Binding an antibody Fv to a DUF2185 domain-containing protein

A surface that mixes carboxylates with aromatic and aliphatic side chains poses a chemical problem: a binder must cover the nonpolar groups without leaving polar ones stripped of water and unpaired. The site considered here, on a DUF2185 domain-containing protein from Ruminococcus, spread such a mixture over strands, loops and a little helix. All structures and changes in binding were computed, and none was confirmed by measurement.

Target sequence: MKNTFPFADSPDVAVFTCCHITDEGEPVLYVSHDDDGYWQFLCGGHHSNEDARLVSLQYIYKLDNTVGETAELGDGQSAERSAVGEKWVVL

Starting Fv: VH: QVQLVQSGAEVKKPGASVKVSCKASGYTFTKYLIHWVRQAPGQGLEWMGWIKPKDGSTNYAQKVQGRVTMTADTSTSTAYMDLRSLRSDDTAVYYCARFDPTTRSIVWGQGTTVTVSS VL: DIVMTQTPLSLSVTPGQPASISCKSSQSIDNFRVFHFTYWYLQKPGQPPQLLIYEISNRASGVPDRFSGSGSGTDFTLKISRVEAEDVGIYYCMQRDKGVLTFGQGTKVEIK

In silico complex, binder last:
């Protein structure tokens, strides 16, 4: 019952997100699992580096647990969806 | 707590090979890339490539492609960089390095001086 | 490959005067969705590079506030408001893009 977290990473690991999600309520529509093991959970738009926020993986998961559907992305993979509730498309 | 400890200095002749080791501690070795970066005397930093310890995949810089092999031993948490057909312009300090997302910085090994002289 | 171009390559500064180092990334059009961070390092003789600025503009712990970083797109700048003797060394910009590290050529800063 305690081990339902879908990511292999610790819930405490630092991940990138954008201010559009943390400050403006935009949904998570783009996920990148970078080659070096870093995760990015982003809105669907384009970003400048000033938009960057660093949060825990747990924070993102609590915000929107449907991102857990991307937990199986391998290093160097990314996925996107058109809206919350839509299917993730691995890119 | 994260540390990268490298093997000692090497003196080699042109045409020889050198293999530098980099022992990692303080994190899960298979989770992050190991980079190799070198610096010739009086020159800038030159990225040589990375190895992904999880599956052994590599990405080499074009300038050293064909002469370099990077490997990792997950049982000892040690990465290796093997540079063959050494030339005098391979004289450099060789660093292993790992990007640490929690400190948002590179963790550097102490460096290994390789001197190639005839 | 991404190329990071620093200017100037050498800078001779009177103590107490400002200095500015520019870094341009060759990556200009292709990566608007994910973050591509730029870092500034100072390397003193016989030492590995030490972090000054992470993620464009954030000073690392213990770095004096006379150091500042800025930039967007492909153009990034490190400024030292008043150069001091301990600031001598080689400054590198570095970009991290999906795990690949790319360094600029370095800018040697010295006191005249």
């Amino acid at each position: 019952m305690k081990n339902t977290f879908p990511f292999a990473d610790s819930p405490d690991v630092a991940v990138f997100t954008c201010c559009h999600i943390t400050d403006e309520g935009e949904p998570v529509l783009y996920v990148s699992h970078d080659d070096d093991g870093y995760w990015q959970f982003l809105c669907g738009g384009h970003h400048s580096n000033e938009d960057a926020r660093l949060v825990s993986l747990q924070y993102i998961y609590k915000l929107d647990n449907t991102v857990g559907e991307t937990a199986e992305l391998g290093d160097g993979q990314s996925a996107e969806r058109s809206a919350v509730g839509e299917k993730w498309v691995v890119l | 707590q994260v540390q990268l400890v490298q093997s000692g200095a090497e003196v080699k002749k042109p045409g020889a090979s050198v293999k530098v080791s980099c022992k990692a501690s303080g994190y899960t070795f298979t989770k992050y890339l190991i980079h190799w970066v070198r610096q010739a005397p009086g020159q800038g930093l030159e990225w040589m490539g990375w190895i992904k310890p999880k599956d052994g995949s590599t990405n080499y810089a074009q300038k050293v492609q064909g002469r370099v092999t990077m490997t990792a031993d997950t049982s000892t948490s040690t990465a290796y960089m093997d540079l063959r057909s050494l030339r005098s312009d391979d004289t450099a300090v060789y660093y292993c390095a790992r990007f640490d997302p929690t400190t948002r910085s590179i963790v550097w090994g102490q460096g290994t001086t390789v001197t190639v002289s005839s | 490959d991404i190329v990071m171009t620093q200017t100037p390559l050498s800078l001779s500064v009177t103590p107490g005067q400002p200095a500015s180092i520019s870094c341009k990334s060759s990556q200009s059009i292709d990566n608007f969705r994910v973050f591509h961070f730029t870092y500034w390092y100072l390397q003193k003789p016989g030492q590995p590079p030490q972090l000054l600025i992470y993620e464009i503009s954030n000073r690392a712990s213990g770095v004096p506030d006379r150091f500042s970083g800025s930039g967007s797109g492909t153009d990034f700048t490190l400024k030292i408001s008043r150069v001091e003797a301990e600031d001598v060394g080689i400054y590198y910009c570095m970009q991290r893009d999906k795990g690949v590290l790319t360094f600029g050529q370095g800018t040697k800063v010295e006191i005249k």

Numbering is sequential along each chain and follows no antibody scheme. Heavy-chain and light-chain residues belong to the binder. Each mutant was compared with its parent sequence, the best design up to that point.

1. The predicted effect of light-chain I29->L/F32->K on target engagement was a large improvement. In CDR-L1, K32 gave up the ring's packing against target H46 but kept the backbone hydrogen bond to H47, while L29 only grazed target N49. Light-chain D30 and N31 gained hydrogen bonds to the target backbone, suggesting a better-seated loop. Both changes were carried forward.

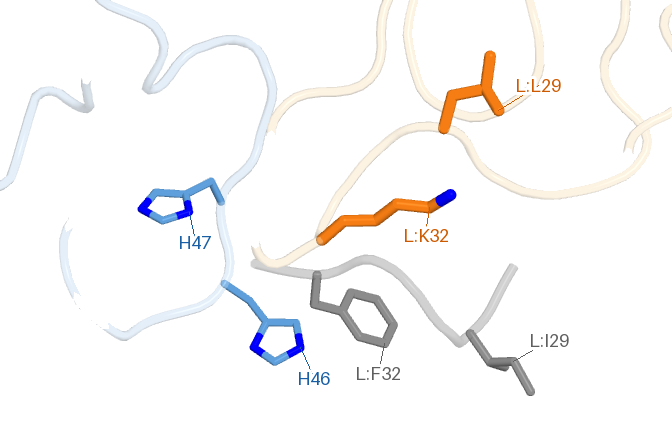
Light-chain F32->K and I29->L with target H46 and H47, showing old side chains in gray, new ones in orange and target residues in blue. Only one of the repeated predictions is pictured each time, with dashes for its possible hydrogen bonds; the text follows the consensus of the predictions, so the two can differ.

2. Calculations indicated that heavy-chain T103->Q with light-chain I56->V/G99->K favored complex formation. Heavy-chain position 103 still made no lasting contact, and light-chain V56 lay against target N49 as isoleucine had. In CDR-L3, K99 packed against target D35, which glycine had only brushed. A cation plausibly suited this acidic loop, although its contribution was not isolated. All three changes entered the parent sequence.

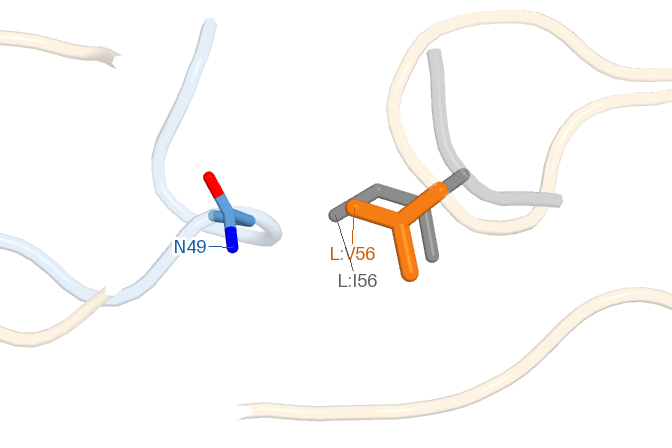
Light-chain I56->V beside target N49, with the old binder laid onto the new pose.

3. Light-chain K32->Y/V34->Y made for a much worse predicted binder. Y32 preserved the backbone bond to target H47, but Y34 scarcely met target Y30, Q40 and L42, against which valine had packed. The larger, more polar side chain may have fitted this patch poorly. The parent sequence was retained.

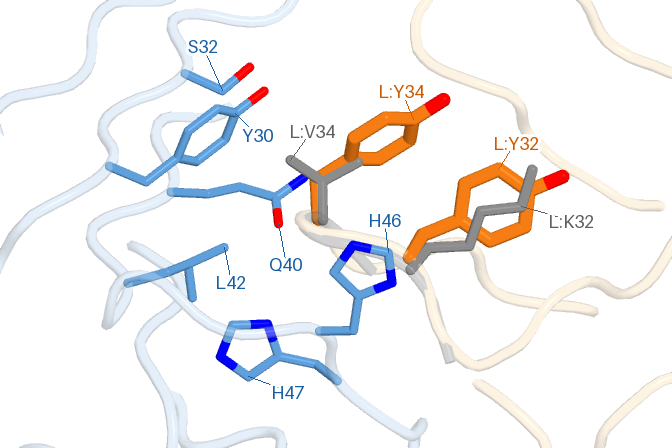
Light-chain V34->Y and K32->Y with target Y30, Q40, L42, H46 and H47.

4. With light-chain F35->L/R96->D, the complex was expected to be far less stable. L35 still reached target L42, H47 and A52, but lost the ring's contacts with C18 and D51. In CDR-L3, D96 forfeited arginine's salt bridges to target D34 and D36, and its charge probably opposed theirs. Neither change was kept.

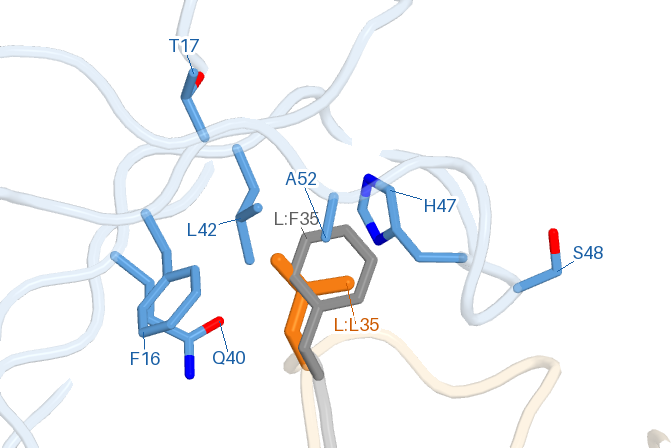
Light-chain F35->L among target F16, Q40, L42, H47 and A52.

5. Heavy-chain K52->Q/F99->E yielded a mutant predicted to grip the target far less firmly, and it was set aside. In CDR-H2, K52 had bonded to the backbone of target D35 and paired with D75; in CDR-H3, F99 had only skimmed target Y38. The mutant could not be placed reliably, so its contacts were unknown. Removing a cation and adding an anion presumably suited the acidic surface badly.

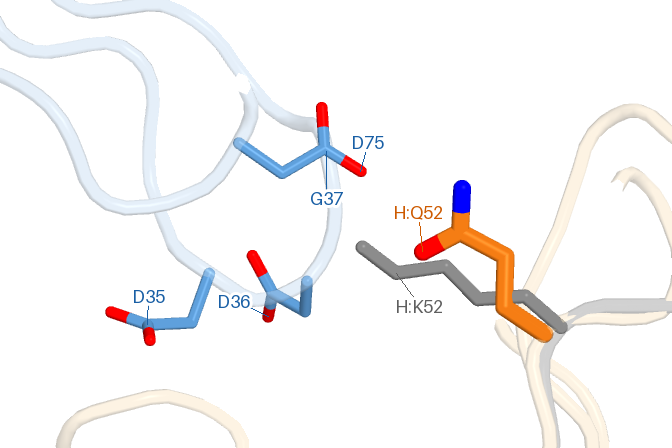
Heavy-chain K52->Q with target D35, D36, G37 and D75, the mutant laid onto the earlier design's pose.

6. Heavy-chain F99->H with light-chain F37->P made predicted binding much weaker. Heavy-chain H99 gained packing against target Y38, but light-chain P37 reached only target F16, whereas phenylalanine had also covered A52. Proline lacks an amide hydrogen and restricts the backbone, so it may also have strained CDR-L1. The parent sequence stood.

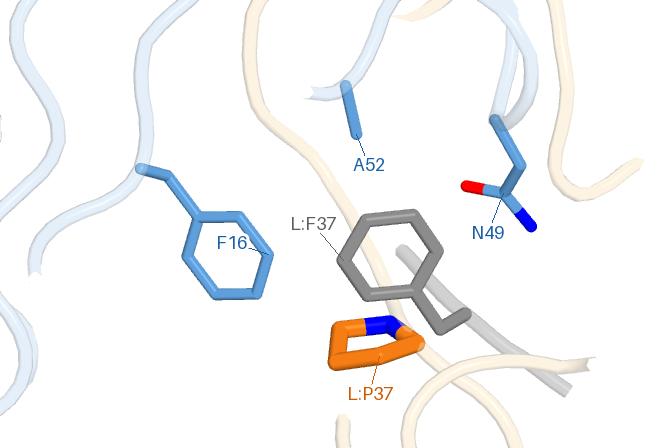
Light-chain F37->P with target F16, N49 and A52.

7. Modelled target engagement fell sharply with light-chain N31->Q/R33->Q/V34->F. Q31 lost the backbone bond to target H47. Q33 still rested on target Y30 but lacked arginine's salt bridge to E80 and hydrogen bonds to G44 and H47. Because light-chain F34 kept valine's packing partners, the polar losses seemed the likelier cause. The mutant was dropped.

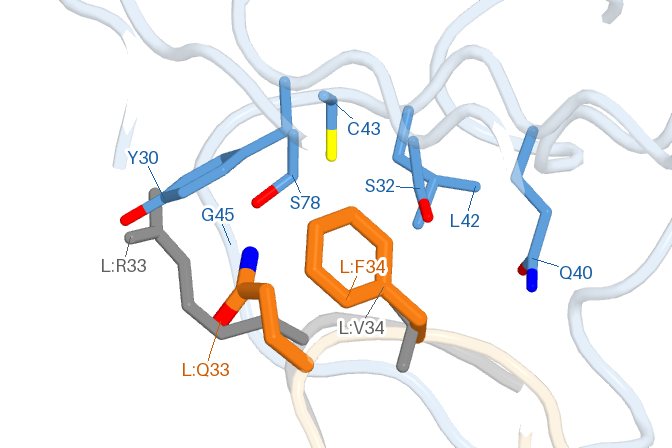
Light-chain R33->Q and V34->F with target Y30, S32, Q40 and L42.

8. Calculations indicated that heavy-chain K52->H with light-chain N31->Q/E55->M strongly disfavored complex formation. The pose shifted, and histidine, mostly neutral, only grazed target D75, with which lysine had formed a salt bridge. Light-chain Q31 kept its backbone bond this time, and M55 packed more fully against target F16, A52 and L54. That gain apparently could not offset the losses, and no change was kept.

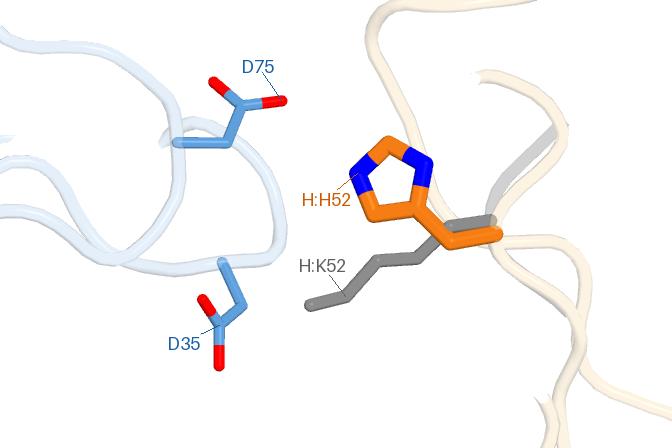
Heavy-chain K52->H near target D35 and D75, with the old binder laid onto the new pose.

9. Light-chain N31->D/D97->L made for a far poorer binder in the calculations. D31 lost the backbone bond to target H47, while position 97 in CDR-L3 had no steady contact before or after. The pose moved and heavy-chain hydrogen bonds to target D35 and Y38 disappeared, suggesting an indirect effect through loop shape. The parent sequence remained.

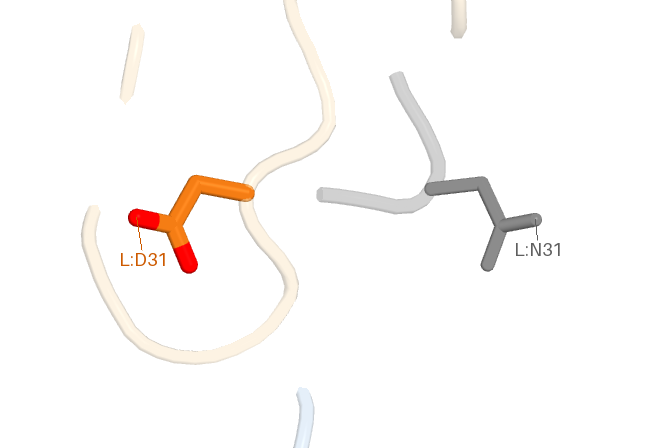
Light-chain N31->D, with the old binder laid onto the new pose and no target residue near enough to draw.

10. On acquiring heavy-chain P101->I/T102->G and light-chain K32->S, the binder was predicted to form a much less stable complex. In CDR-H3, I101 kept target Y38 but exchanged F16 for A14. Heavy-chain T102 had packed against target A14, F16, Y38 and L54, a surface that glycine hardly reached. Light-chain S32 retained the backbone pairing with target H47. Lost packing and a more flexible CDR-H3 were plausible causes, and the mutant was discarded.

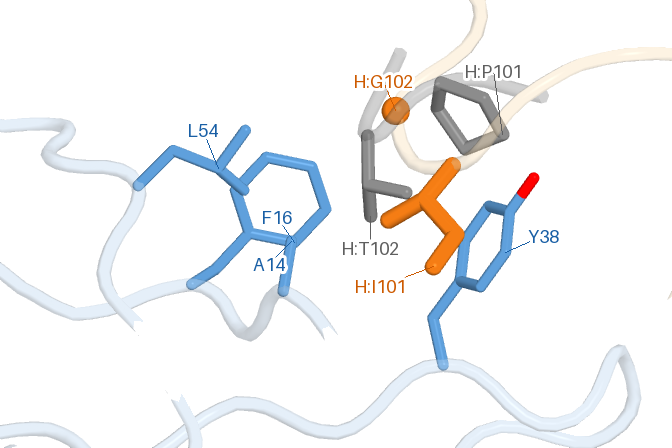
Heavy-chain T102->G and P101->I with target A14, F16, Y38 and L54.

11. Heavy-chain F99->I with light-chain N31->Y/F35->I gave a far looser predicted grip than the parent sequence. Heavy-chain I99 lost a marginal contact with target Y38, and light-chain Y31 lost the bond to target H47. Light-chain I35, like leucine earlier, missed target C18 and D51, suggesting that aliphatic side chains lacked the ring's reach. None was carried forward.

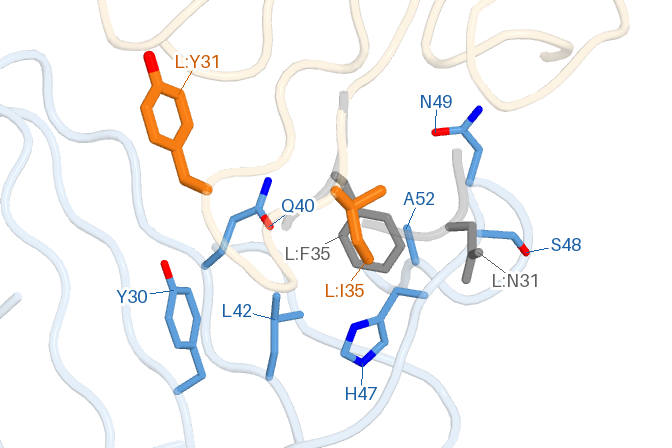
Light-chain F35->I and N31->Y with target Q40, L42, H47, N49 and A52.

12. Heavy-chain T102->A with light-chain D30->E/R33->K greatly weakened computed binding. Alanine surrendered most of threonine's packing, and light-chain E30 lost aspartate's hydrogen bonds to target N49. Light-chain K33 kept the salt bridge to target E80 but not the bonds to G44 and H47. Conserving charge apparently did not conserve hydrogen-bond geometry. The parent sequence was retained.

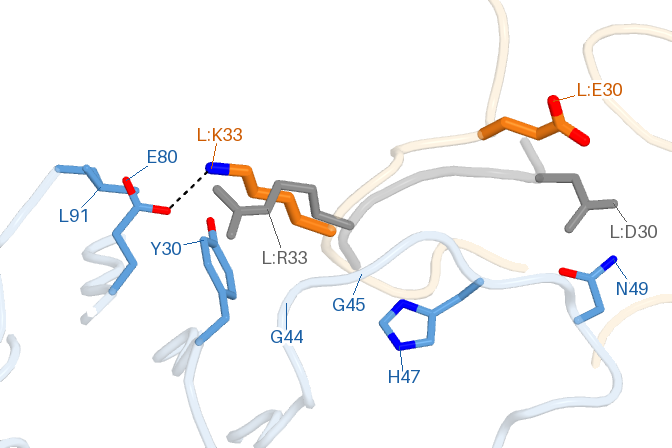
Light-chain R33->K and D30->E with target Y30, G44, H47, N49 and E80.

13. Heavy-chain I106->A with light-chain K98->R improved predicted target engagement. Neither residue at heavy-chain 106 made steady contact. Light-chain R98 lay against target G76, giving up lysine's packing on D34 and backbone bonds to D35 and D36. Meanwhile, heavy-chain K52 switched its salt bridge from target D75 to D35. These exchanges did not clearly explain the gain. Both changes entered the parent sequence.

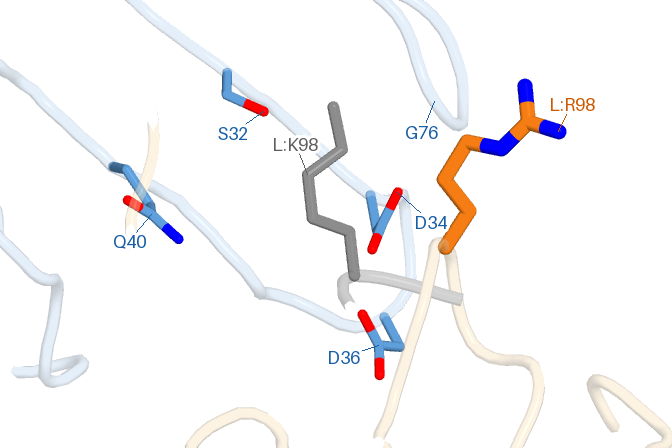
Light-chain K98->R with target S32, D34, D36, Q40 and G76.

14. By calculation, heavy-chain P101->H with light-chain K99->S disfavored complex formation. Histidine touched only target G37, whereas proline had also covered D36 and Y38. Serine replaced lysine's salt bridges to target D35 and D75 with hydrogen bonds to D35 and D36, perhaps a partial compensation. The mutant was not kept.

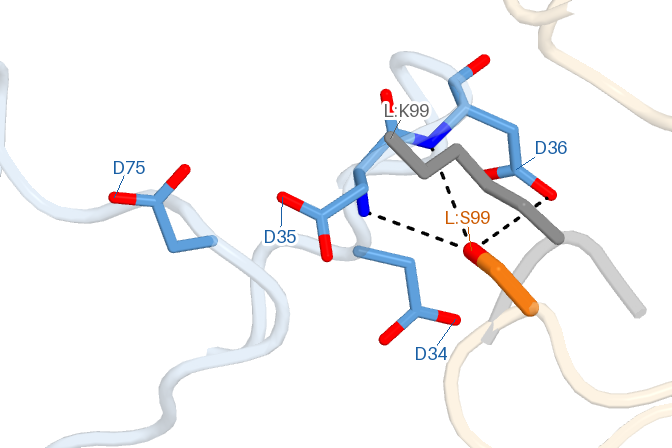
Light-chain K99->S with target D34, D35, D36 and D75.

15. Light-chain K32->S/K99->G made for a much worse modelled binder. S32 held the backbone bond to target H47, but G99 offered only a backbone bond to target D36 in place of lysine's packing and salt bridges. Heavy-chain K52 also lost its salt bridge to target D35, pointing to poorer charge pairing as the likely cause. The parent sequence stood.

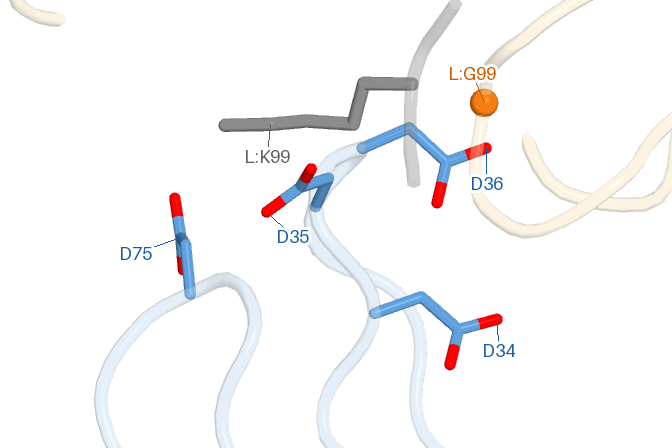
Light-chain K99->G with target D34, D35, D36 and D75.

16. With heavy-chain L33->Y and light-chain K32->F/R98->S, the complex was expected to be much less stable. In CDR-H1, tyrosine extended leucine's contact with target D36 and added hydrogen bonds to D35, G37 and D75. Light-chain F32 kept its backbone bond, while S98 left target G76 to bond with the D35 backbone. However, heavy-chain K52 traded target D35 for D75, and light-chain D30 lost its bond to target N49. The contacts did not account for so large a decline, and the mutant was set aside.

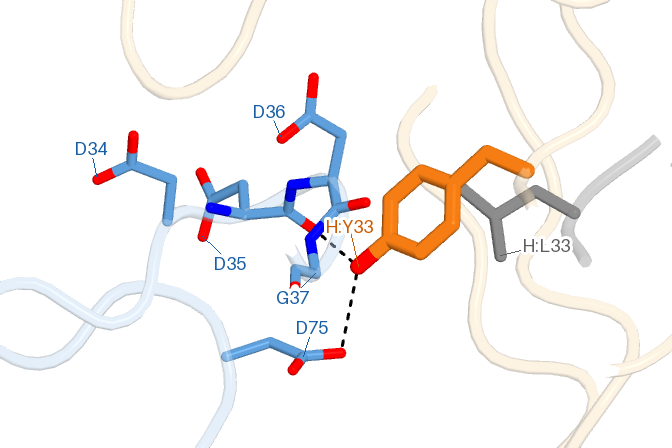
Heavy-chain L33->Y with target D34, D35, D36, G37 and D75.

The best design overall was mutant 13, which had a confidently modelled interface and was predicted to bind far better than the start. It carried heavy-chain T103->Q/I106->A and light-chain I29->L/F32->K/I56->V/K98->R/G99->K.

Final Fv: VH: QVQLVQSGAEVKKPGASVKVSCKASGYTFTKYLIHWVRQAPGQGLEWMGWIKPKDGSTNYAQKVQGRVTMTADTSTSTAYMDLRSLRSDDTAVYYCARFDPTQRSAVWGQGTTVTVSS VL: DIVMTQTPLSLSVTPGQPASISCKSSQSLDNKRVFHFTYWYLQKPGQPPQLLIYEVSNRASGVPDRFSGSGSGTDFTLKISRVEAEDVGIYYCMQRDRKVLTFGQGTKVEIK

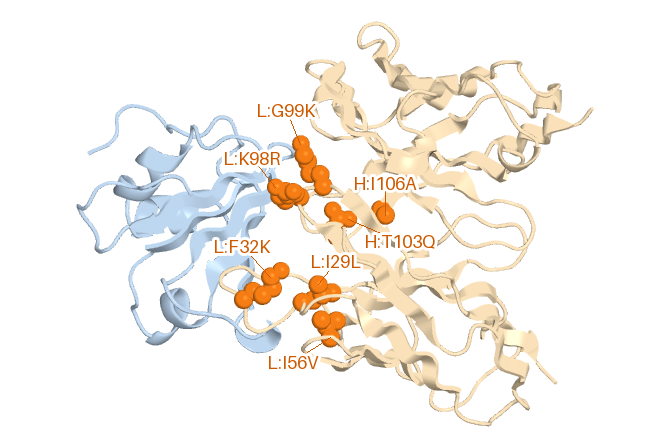
The whole final complex, with the target in pale blue, the binder in pale orange and side chains that differ from the start as orange spheres.

The predictions favored a binder anchored through CDR-L1, although changes always came in groups and preferences at single positions remained inferences. On the light chain, aromatic F35 and F37 and compact V34 covered the target strands around F16, C18, Y30, L42 and A52. Light-chain D30, N31 and K32 supplied hydrogen bonds to the target backbone at H47 and N49, while light-chain R33 combined hydrogen bonding with a salt bridge to target E80.

Opposite target D34, D35, D36 and D75, the predictions favored cations at heavy-chain 52 and light-chain 96 and 99. Over target F16 and Y38, they favored heavy-chain P101 and T102. They disfavored mutants that removed those cations, replaced the rings at light-chain 35 or 37, put rings at light-chain 32 or 34, or trimmed heavy-chain 102. Neither conserved charge nor added local contacts ensured better predicted binding.